Designing an antibody against the UPF0235 protein HUU25_00605

An arginine at the start of a short helix stands out in this site on HUU25_00605, a bacterial protein of the UPF0235 family. An aspartate lies two residues along, a glycine-containing loop comes just before, and nearby is a patch of leucines and valines. The binder is an antibody Fv. All structures here are generated by a model, and their effects on binding are computed, not measured.

Target: MGRLLIHVQPRAKRDEIVGWCGERLKVRLTAPPVDNAANEALIRFLAAELGVSRADIEIRQGLTSRDKTAEIEGVNAALLRDRIRG

Starting design: VH: QVQLVQSGAEVKKPGSSVKVSCKASGGTLKKSSISWVRQAPGQGLEWMGGIYVVLGVANYAQKFQGRVTITADESTSTAYMELSSLRSEDTAVYYCARHTFPSYPSSDDPDEEEEIWGQGTTVTVSS VL: QSALTQPASVSASPGQSITISCTGTSSDGVRIRGVSWYQQHPGKAPKLLIFDNNKRESGVSHRFSGSKSGNTASLTISGLQAEDEADYYCSSRPSDGGQVFGTGTKVTVL

A model of the two together, with the target as the first chain:
């Protein structure tokens, strides 16, 4: 089971995947940088963009940090580089 | 309107394989996952596996591990389920379902779930 | 392996309310999350009624409601009508991945 490394930019004009910076997926969110709001917005955005149930997504690390680790059931993040484009 | 159109009914001998297709007509498989669910005569629903289409990752129920392969081709908007080493107890209707999880943050109930089912494909395995 | 147990059948007269339970049992510590409910008429594909425990799918009658407490989810059908006679399944996504369906409940309208 792999983990998705993410860097979040809050207070953006729209929710979007920016692209990869090293092993981190850069994501812009409109949500404010309040920890629970940012984490919930990230889960909603990932579920919508990746077609994954919100129930299958959990933020494992970085609950109070812009650098977060998400776990998606059955996903190996090392193989996702070419599947997700910004 | 998006519809999932499945391939037609099949009659198979034990030990053979079947590959069922599931095409999104009037839409795409982008930003979705596809589940495969079967139902033997008079029985309940049984999840076989699914694929996160964007991610290209398939997951299988333990019961079918090693016998089932699920794939998706975004360019043709078609998902496939192949079941090998067929037995008589594999006689069932096989359904595909497409799942999306859009969100509307400005509403009081921002989370949505959209789900479309194919018409089902009857597979009969007889000796 | 995770399992979702439902009563085999429930019956009531038109206009009454019924409740169908869905209870998770798991030796792996898997718990019910994001419970969905499906209606299936004979010969038809299942139809999603409820997702995320209590959220109604678009176009589904307000007579259908969902709830969850602990490891038990419930579907309530109020104002029972003849067209509600069908099989009903709960479904959840266990923490070890995938999807699981409940054992199914046949609802009979007397």
């Amino acid at each position: 089971m792999g983990r998705l490394l993410i860097h979040v930019q809050p207070r953006a004009k729209r929710d979007e995947i920016v692209g990869w910076c090293g092993e981190r997926l850069k994501v812009r969110l409109t949500a404010p940088p309040v920890d629970n709001a940012a984490n919930e917005a990230l889960i909603r955005f990932l579920a919508a963009e990746l077609g994954v149930s919100r129930a299958d997504i959990e933020i494992r690390q970085g609950l109070t940090s812009r650098d977060k680790t998400a776990e998606i059931e059955g996903v190996n993040a090392a193989l996702l580089r070419d599947r997700i484009r910004g | 309107q998006v519809q999932l159109v499945q391939s037609g009914a099949e009659v198979k001998k034990p030990g053979s394989s079947v590959k069922v297709s599931c095409k999104a007509s009037g839409g795409t498989l982008k930003k979705s996952s596809i589940s495969w669910v079967r139902q033997a005569p008079g029985q309940g629903l049984e999840w076989m596996g699914g694929i996160y289409v964007v991610l290209g990752v398939a997951n299988y129920a333990q019961k079918f591990q090693g016998r089932v392969t699920i794939t998706a081709d975004e360019s043709t908007s078609t998902a496939y389920m192949e079941l090998s080493s067929l037995r008589s107890e594999d006689t069932a209707v096989y359904y595909c379902a497409r799942h999306t999880f859009p969100s509307y943050p400005s509403s009081d109930d921002p989370d949505e779930e959209e789900e479309i089912w194919g018409q089902g494909t009857t597979v009969t395995v007889s000796s | 392996q995770s399992a979702l147990t439902q009563p085999a059948s429930v019956s009531a007269s038109p206009g009454q309310s019924i409740t169908i339970s869905c209870t998770g049992t798991s030796s792996d510590g898997v718990r019910i999350r994001g419970v969905s409910w499906y209606q299936q008429h004979p010969g038809k594909a299942p139809k999603l009624l409820i997702f995320d425990n209590n959220k109604r799918e678009s176009g589904v009658s307000h007579r259908f409601s969902g709830s969850k407490s602990g490891n038990t989810a419930s579907l309530t059908i109020s104002g029972l009508q003849a067209e509600d006679e069908a099989d009903y399944y709960c479904s959840s996504r266990p923490s070890d991945g995938g999807q699981v369906f409940g054992t199914g409940t046949k609802v009979t309208v007397l």

Numbering runs sequentially along each chain, not by an antibody scheme. The arginine is target R54, which starts out in a salt bridge with light-chain D52, while target D56 pairs with light-chain R93. Heavy-chain CDR-H3 lies along target R44 to R54, and CDR-H2 faces target L50, V75 and L80. Each round edits the baseline, meaning the best design so far, and is compared with it.

1. Heavy-chain F101→L scores far below the baseline. In CDR-H3, the phenylalanine rests against target A47, G51, V52 and S53, where a helix ends in a loop. With leucine, the model cannot place the antibody reliably, so there are no new contacts to read. A flat ring probably covers these small residues better than a branched chain does.

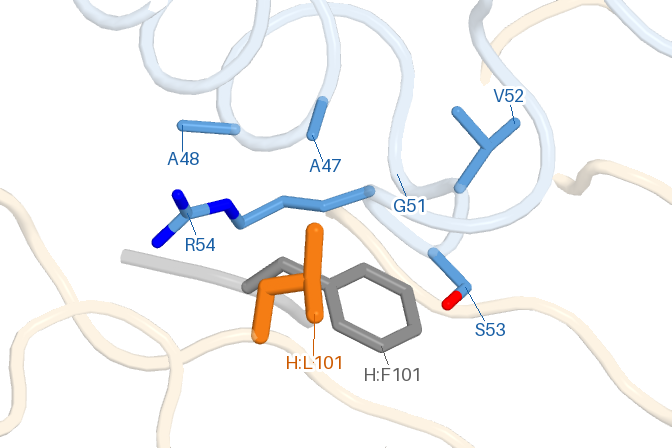
Heavy-chain F101→L beside target A47, G51 and S53, with the old side chain in gray, the new one in orange and the target's residues in blue. Here and below, any dashes link polar atoms that lie close in one sampled model; the description keeps to bonds found in a majority of the models.

2. With heavy-chain F101→Y, computed binding goes up. Tyrosine keeps the phenylalanine's contacts and also reaches target R54, to which its backbone forms a hydrogen bond. Elsewhere, heavy-chain V57 meets target L79. The gain plausibly comes from keeping the ring while extending its coverage toward a polar neighbour. Y101 enters the baseline.

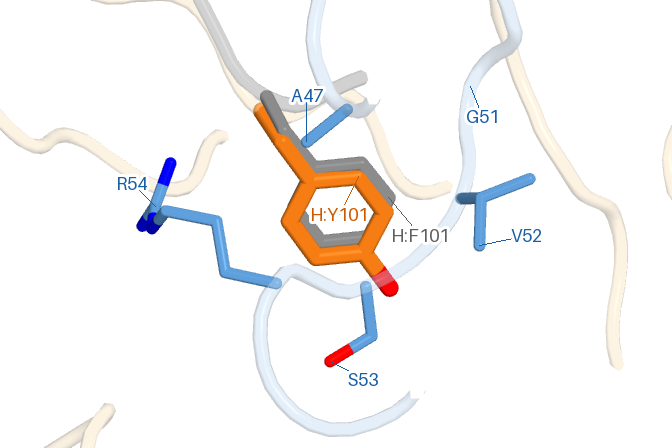
Heavy-chain F101→Y with target A47, G51, V52, S53 and R54.

3. Heavy-chain Y101→W / light-chain R33→N is predicted to be strongly deleterious. Tryptophan still covers target A47 and G51 to S53 but loses R54. In CDR-L1, the arginine had touched target A55, hydrogen-bonded to its backbone and formed a salt bridge with D56; the shorter, neutral asparagine holds no lasting contact. Either loss could matter, and this round cannot separate them.

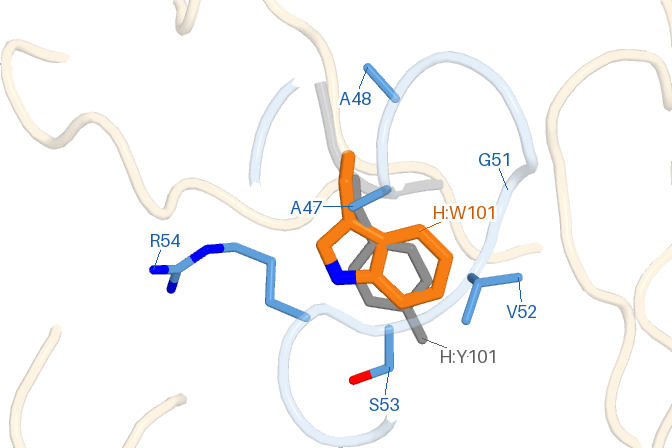
Heavy-chain Y101→W with target A47, G51, S53 and R54.

4. The design with heavy-chain L55→K / G56→N is much less likely to bind, by the model. In CDR-H2, L55 had nestled against target V75 and L80, and G56 had grazed R83. The variant has no dependable pose. Lysine would bring a charge into a nonpolar patch near an arginine, and replacing glycine may strain the loop, but both explanations are inferences.

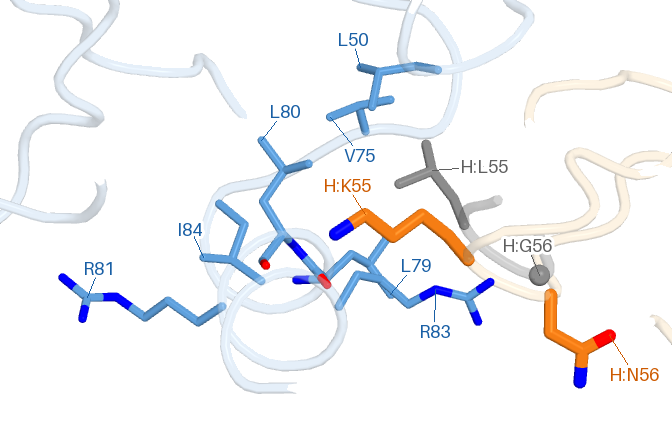
Heavy-chain L55→K / G56→N, laid onto the earlier design's pose, near target L50, V75, L80 and R83.

5. Light-chain G34→K / D52→E is predicted to be neutral. The CDR-L1 lysine leans on target A55, which the glycine only brushed, but light-chain R33 loses its packing there. In CDR-L2, glutamate keeps the aspartate's salt bridge to target R54. One contact seems to be traded for another while the charge pair survives, and the baseline is unchanged.

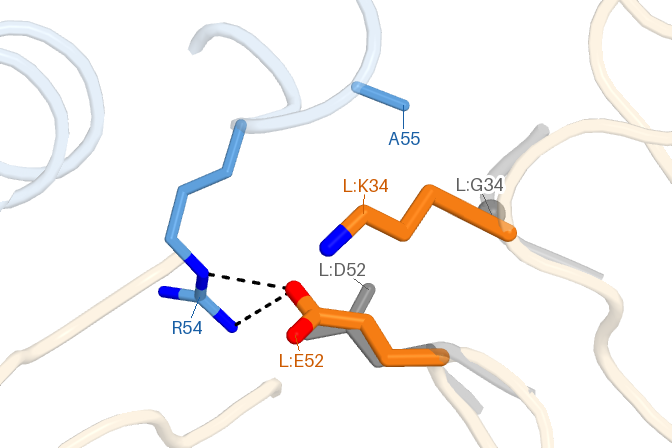
Light-chain G34→K / D52→E with target R54 and A55.

6. Heavy-chain D111→Y / light-chain S95→K scores above the baseline. The CDR-H3 tyrosine lies against target R44 and R54, as the aspartate did, but gives up the salt bridge to R44. An aromatic ring can stack with arginine, which may compensate. The CDR-L3 lysine just reaches target E73, where serine had no stable contact. Heavy-chain L55 gains target I84 and a backbone hydrogen bond to R83, while heavy-chain Y101 loses its hydrogen bond to R54. Both edits are carried forward, with neither singled out as the cause.

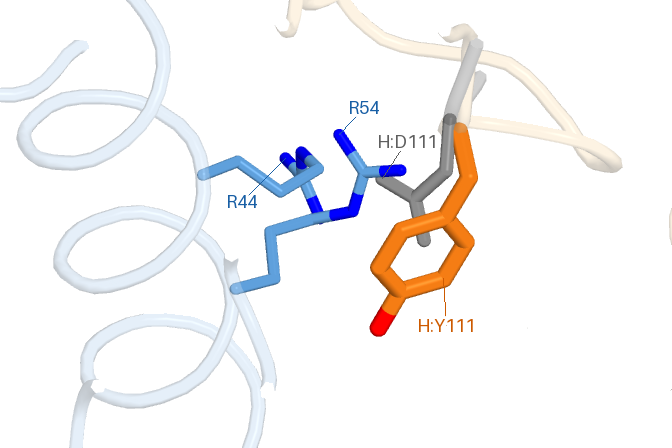
Heavy-chain D111→Y with target R44 and R54.

7. Computed binding hardly moves with light-chain P94→L. This CDR-L3 proline has no persistent target contact, and leucine only skims target D56. Other contacts shuffle: heavy-chain E114 gains a salt bridge to target R54, for instance, while heavy-chain V53 loses its backbone hydrogen bond to R83. The position appears peripheral, and the baseline keeps proline.

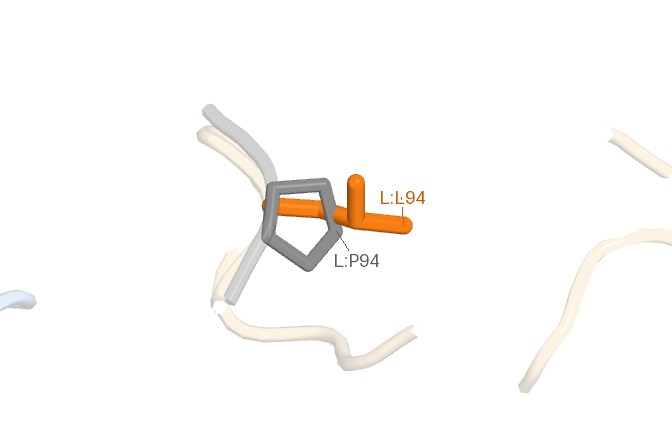
Light-chain P94→L, with no target residue close enough to be drawn.

8. Heavy-chain P110→E / light-chain R93→G is predicted to be very harmful. The CDR-H3 proline had rested on target R44, and glutamate fails to hold that contact despite its complementary charge. The CDR-L3 arginine had lain across target S53, A55 and D56, forming a salt bridge with the last. Glycine retains none of this, so two parts of the interface are stripped together.

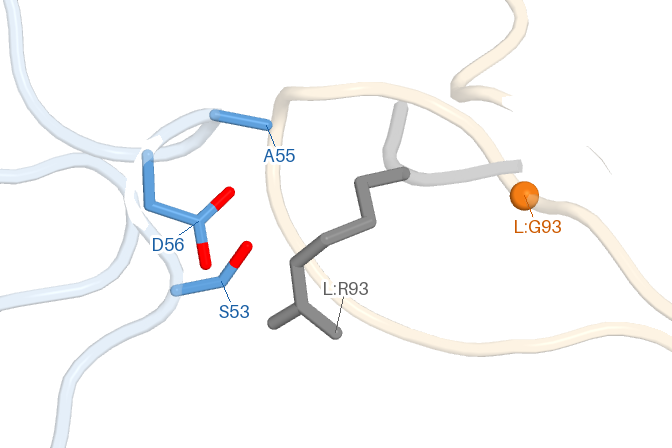
Light-chain R93→G with target S53, A55 and D56.

9. With heavy-chain N59→E / light-chain R93→M, computed binding goes down sharply. The CDR-H2 asparagine had lightly touched target G74, and glutamate now puts a negative charge near target E73. Methionine is long enough to touch target D56, but it cannot form the salt bridge and lets go of S53 and A55. Repulsion and the missing charge pair may both contribute.

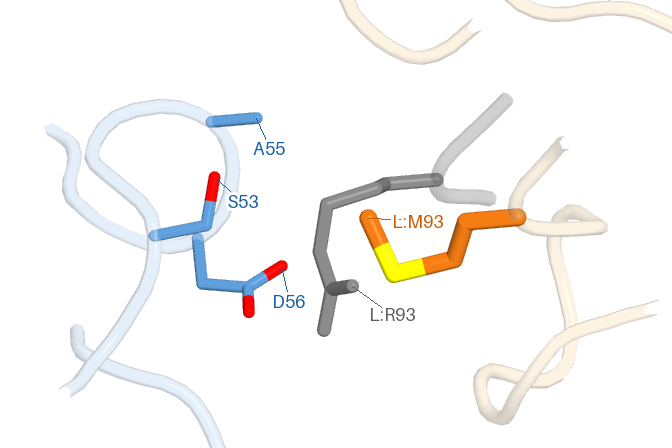
Light-chain R93→M with target S53, A55 and D56.

10. Light-chain R93→A scores far below the baseline. Alanine merely grazes target A55, leaving S53 and the salt bridge to D56 behind. The heavy chain loosens too: its Y52, L55 and Y101 lose target V75, I84 and R54, respectively. As a lone edit, this shows that losing R93 can suffice for drops like those in rounds 8 and 9. Its length and positive charge probably both count.

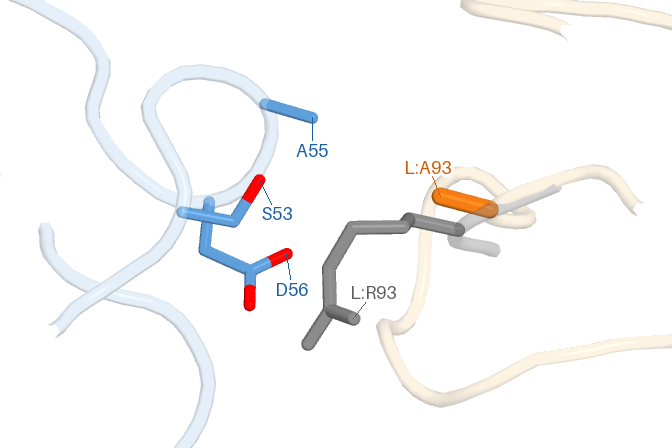
Light-chain R93→A with target S53, A55 and D56.

11. Heavy-chain V53→Y makes the antibody far less likely to bind, by the model. The CDR-H2 valine hydrogen-bonded to target R83 through its backbone, whereas tyrosine keeps no regular contact. That bond also vanished in round 7 at no evident cost, so the neighbours may be more telling: heavy-chain V54 leaves target L50, and heavy-chain L55 leaves V75 and L80. The bulky ring seems to shift the loop off the nonpolar patch.

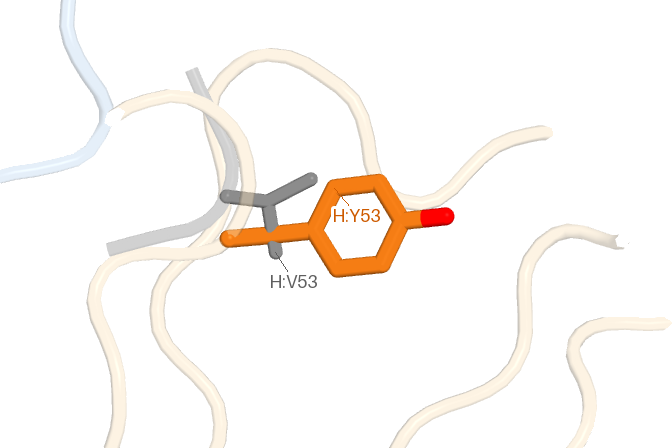
Heavy-chain V53→Y, with no target residue near enough to appear.

12. Heavy-chain P110→S / light-chain R33→N is predicted to be deleterious. Serine drops the proline's contact with target R44, and asparagine drops the arginine's contact with target A55, with nothing gained in return. The decline is plain but smaller than in round 3, which also included R33→N. That hints that the tryptophan added to the earlier loss, although the baselines differ.

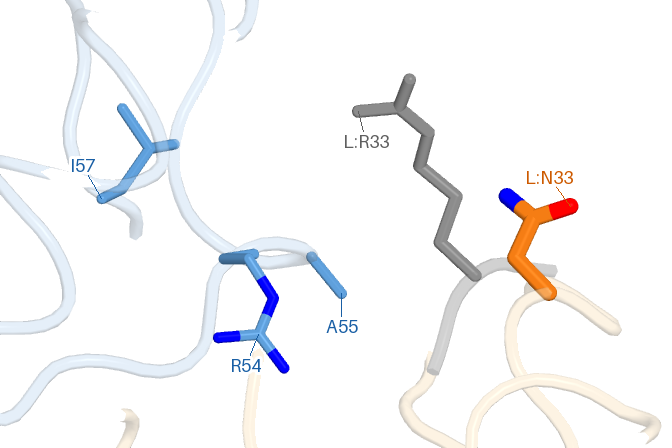
Light-chain R33→N with target R54, A55 and I57.

13. Computed binding goes down steeply for heavy-chain E113→Y / light-chain R33→F. The CDR-H3 glutamate had a glancing contact with target R54, which tyrosine lacks. Phenylalanine still touches target A55 but carries no charge. Heavy-chain Y52 and L55 lose target V75 and I84, though light-chain R93 gains a hydrogen bond to S53. These modest changes do not explain so large a fall, though removing two charges near target R54 and D56 may play a part.

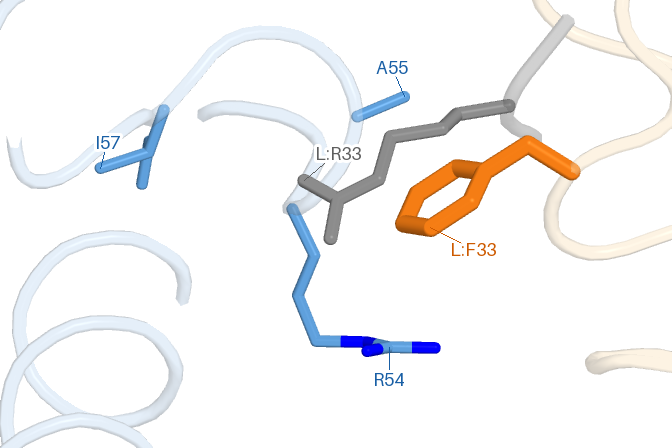
Light-chain R33→F with target R54, A55 and I57.

14. Heavy-chain Y101→M is predicted to be highly harmful. Methionine keeps target A47 and R54 and picks up R44 and A48, but abandons G51, V52 and S53. The flexible chain settles toward the helix and leaves the loop uncovered. Where this side chain lies evidently matters more than simply finding something to touch.

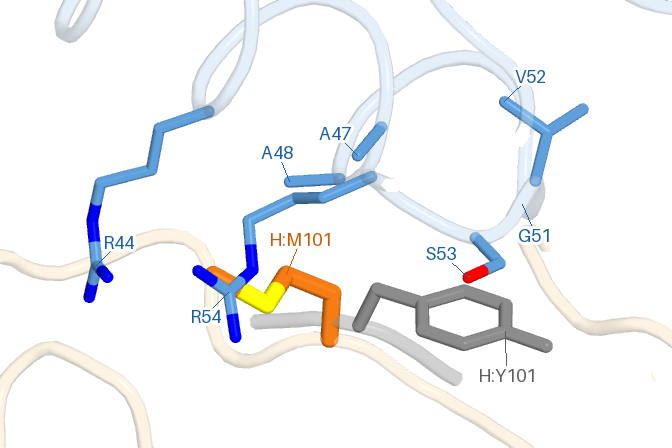
Heavy-chain Y101→M with target R44, A47, A48, G51, S53 and R54.

15. The design with heavy-chain L55→F / light-chain K95→R is more likely to bind, by the model. Phenylalanine keeps the leucine's contacts with target L50, V75, L80 and I84 and spreads onto V52, L79 and R83, though the backbone hydrogen bond to R83 goes. Next door, heavy-chain Y52 gains target G51 and a hydrogen bond to the backbone of S53. The arginine, like the lysine, only brushes target E73. Fuller coverage of the nonpolar patch is the likelier explanation, but neither edit is tested alone. Both join the baseline.

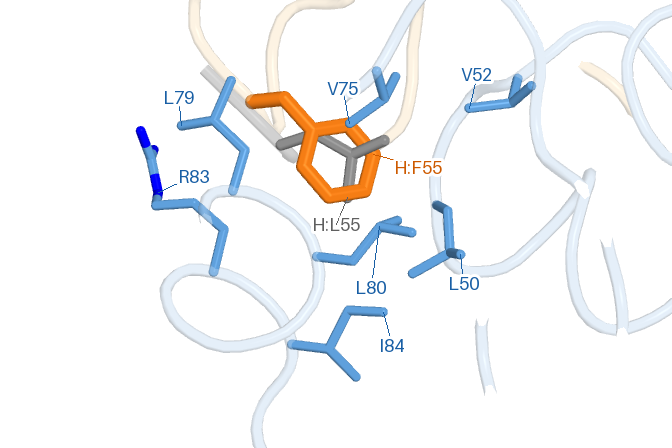
Heavy-chain L55→F with target L50, V52, V75, L79, L80, R83 and I84.

16. Heavy-chain Y101→L scores far below the baseline. Leucine touches only target A48 and R54, giving up A47 and G51 to S53. Heavy-chain N59 and light-chain D96 also lose hydrogen bonds to target G74 and E73. Together with rounds 1 and 14, this suggests that a nonpolar chain cannot stand in for a flat ring here.

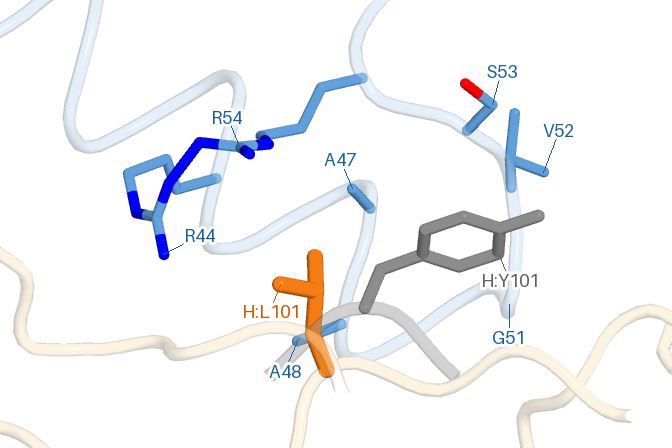
Heavy-chain Y101→L with target A47, A48, G51, S53 and R54.

17. Heavy-chain Y52→M / V57→E is predicted to be severely deleterious. In CDR-H2, methionine keeps target V52 and V75 but loses G51 and the tyrosine's hydrogen bonds to D56 and the S53 backbone. Glutamate still touches target L79, now setting a charge against a leucine, and heavy-chain F55 loses target V52. Both edits plausibly hurt, in unknown proportions.

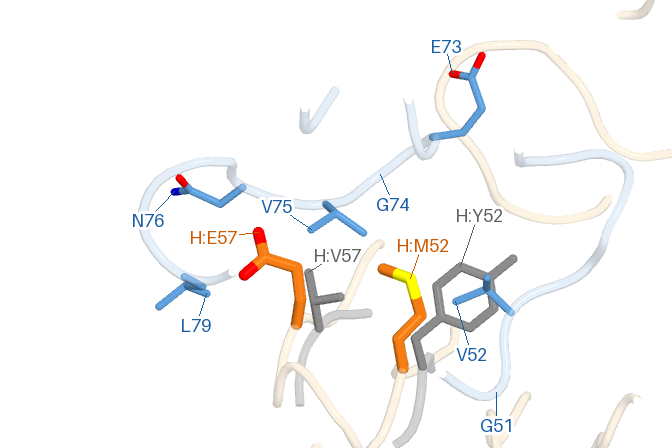
Heavy-chain Y52→M / V57→E with target G51, V52, V75 and L79.

The best design overall comes from round 15. Relative to the start, it carries heavy-chain L55→F / F101→Y / D111→Y and light-chain S95→R. It scores far above the starting design, and the model is confident in its interface.

Final design: VH: QVQLVQSGAEVKKPGSSVKVSCKASGGTLKKSSISWVRQAPGQGLEWMGGIYVVFGVANYAQKFQGRVTITADESTSTAYMELSSLRSEDTAVYYCARHTYPSYPSSDDPYEEEEIWGQGTTVTVSS VL: QSALTQPASVSASPGQSITISCTGTSSDGVRIRGVSWYQQHPGKAPKLLIFDNNKRESGVSHRFSGSKSGNTASLTISGLQAEDEADYYCSSRPRDGGQVFGTGTKVTVL

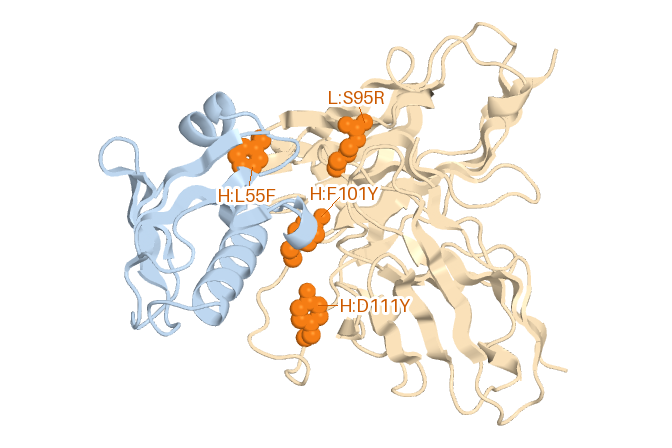
The whole final complex, with the target in pale blue, the binder in pale orange and the side chains that differ from the start as orange spheres.

The predictions favor a binder that covers two surfaces with rings and secures a charge pair beside them. Over target A47 and G51 to R54, they favor a six-membered aromatic ring at heavy-chain 101, with tyrosine ahead of phenylalanine. Leucine and methionine fare badly there, as does tryptophan in a paired edit. In the patch around target L50, V75, L79, L80 and I84, they favor a large nonpolar side chain such as heavy-chain F55, with the compact valine kept at heavy-chain 53. Target D56 calls for a long, positive partner, light-chain R93.

With less certainty, since the evidence comes from paired edits, the predictions favor keeping heavy-chain Y52 for its hydrogen bonds and light-chain R33 near target A55 and D56. Target R54 pairs with either acid at light-chain 52, while the salt bridge from heavy-chain 111 to target R44 appears dispensable. The changes to avoid are removing the ring at heavy-chain 101, removing the arginine at light-chain 93, crowding heavy-chain 53 and, more tentatively, placing charges against the nonpolar patch or adding a glutamate at heavy-chain 59 beside target E73.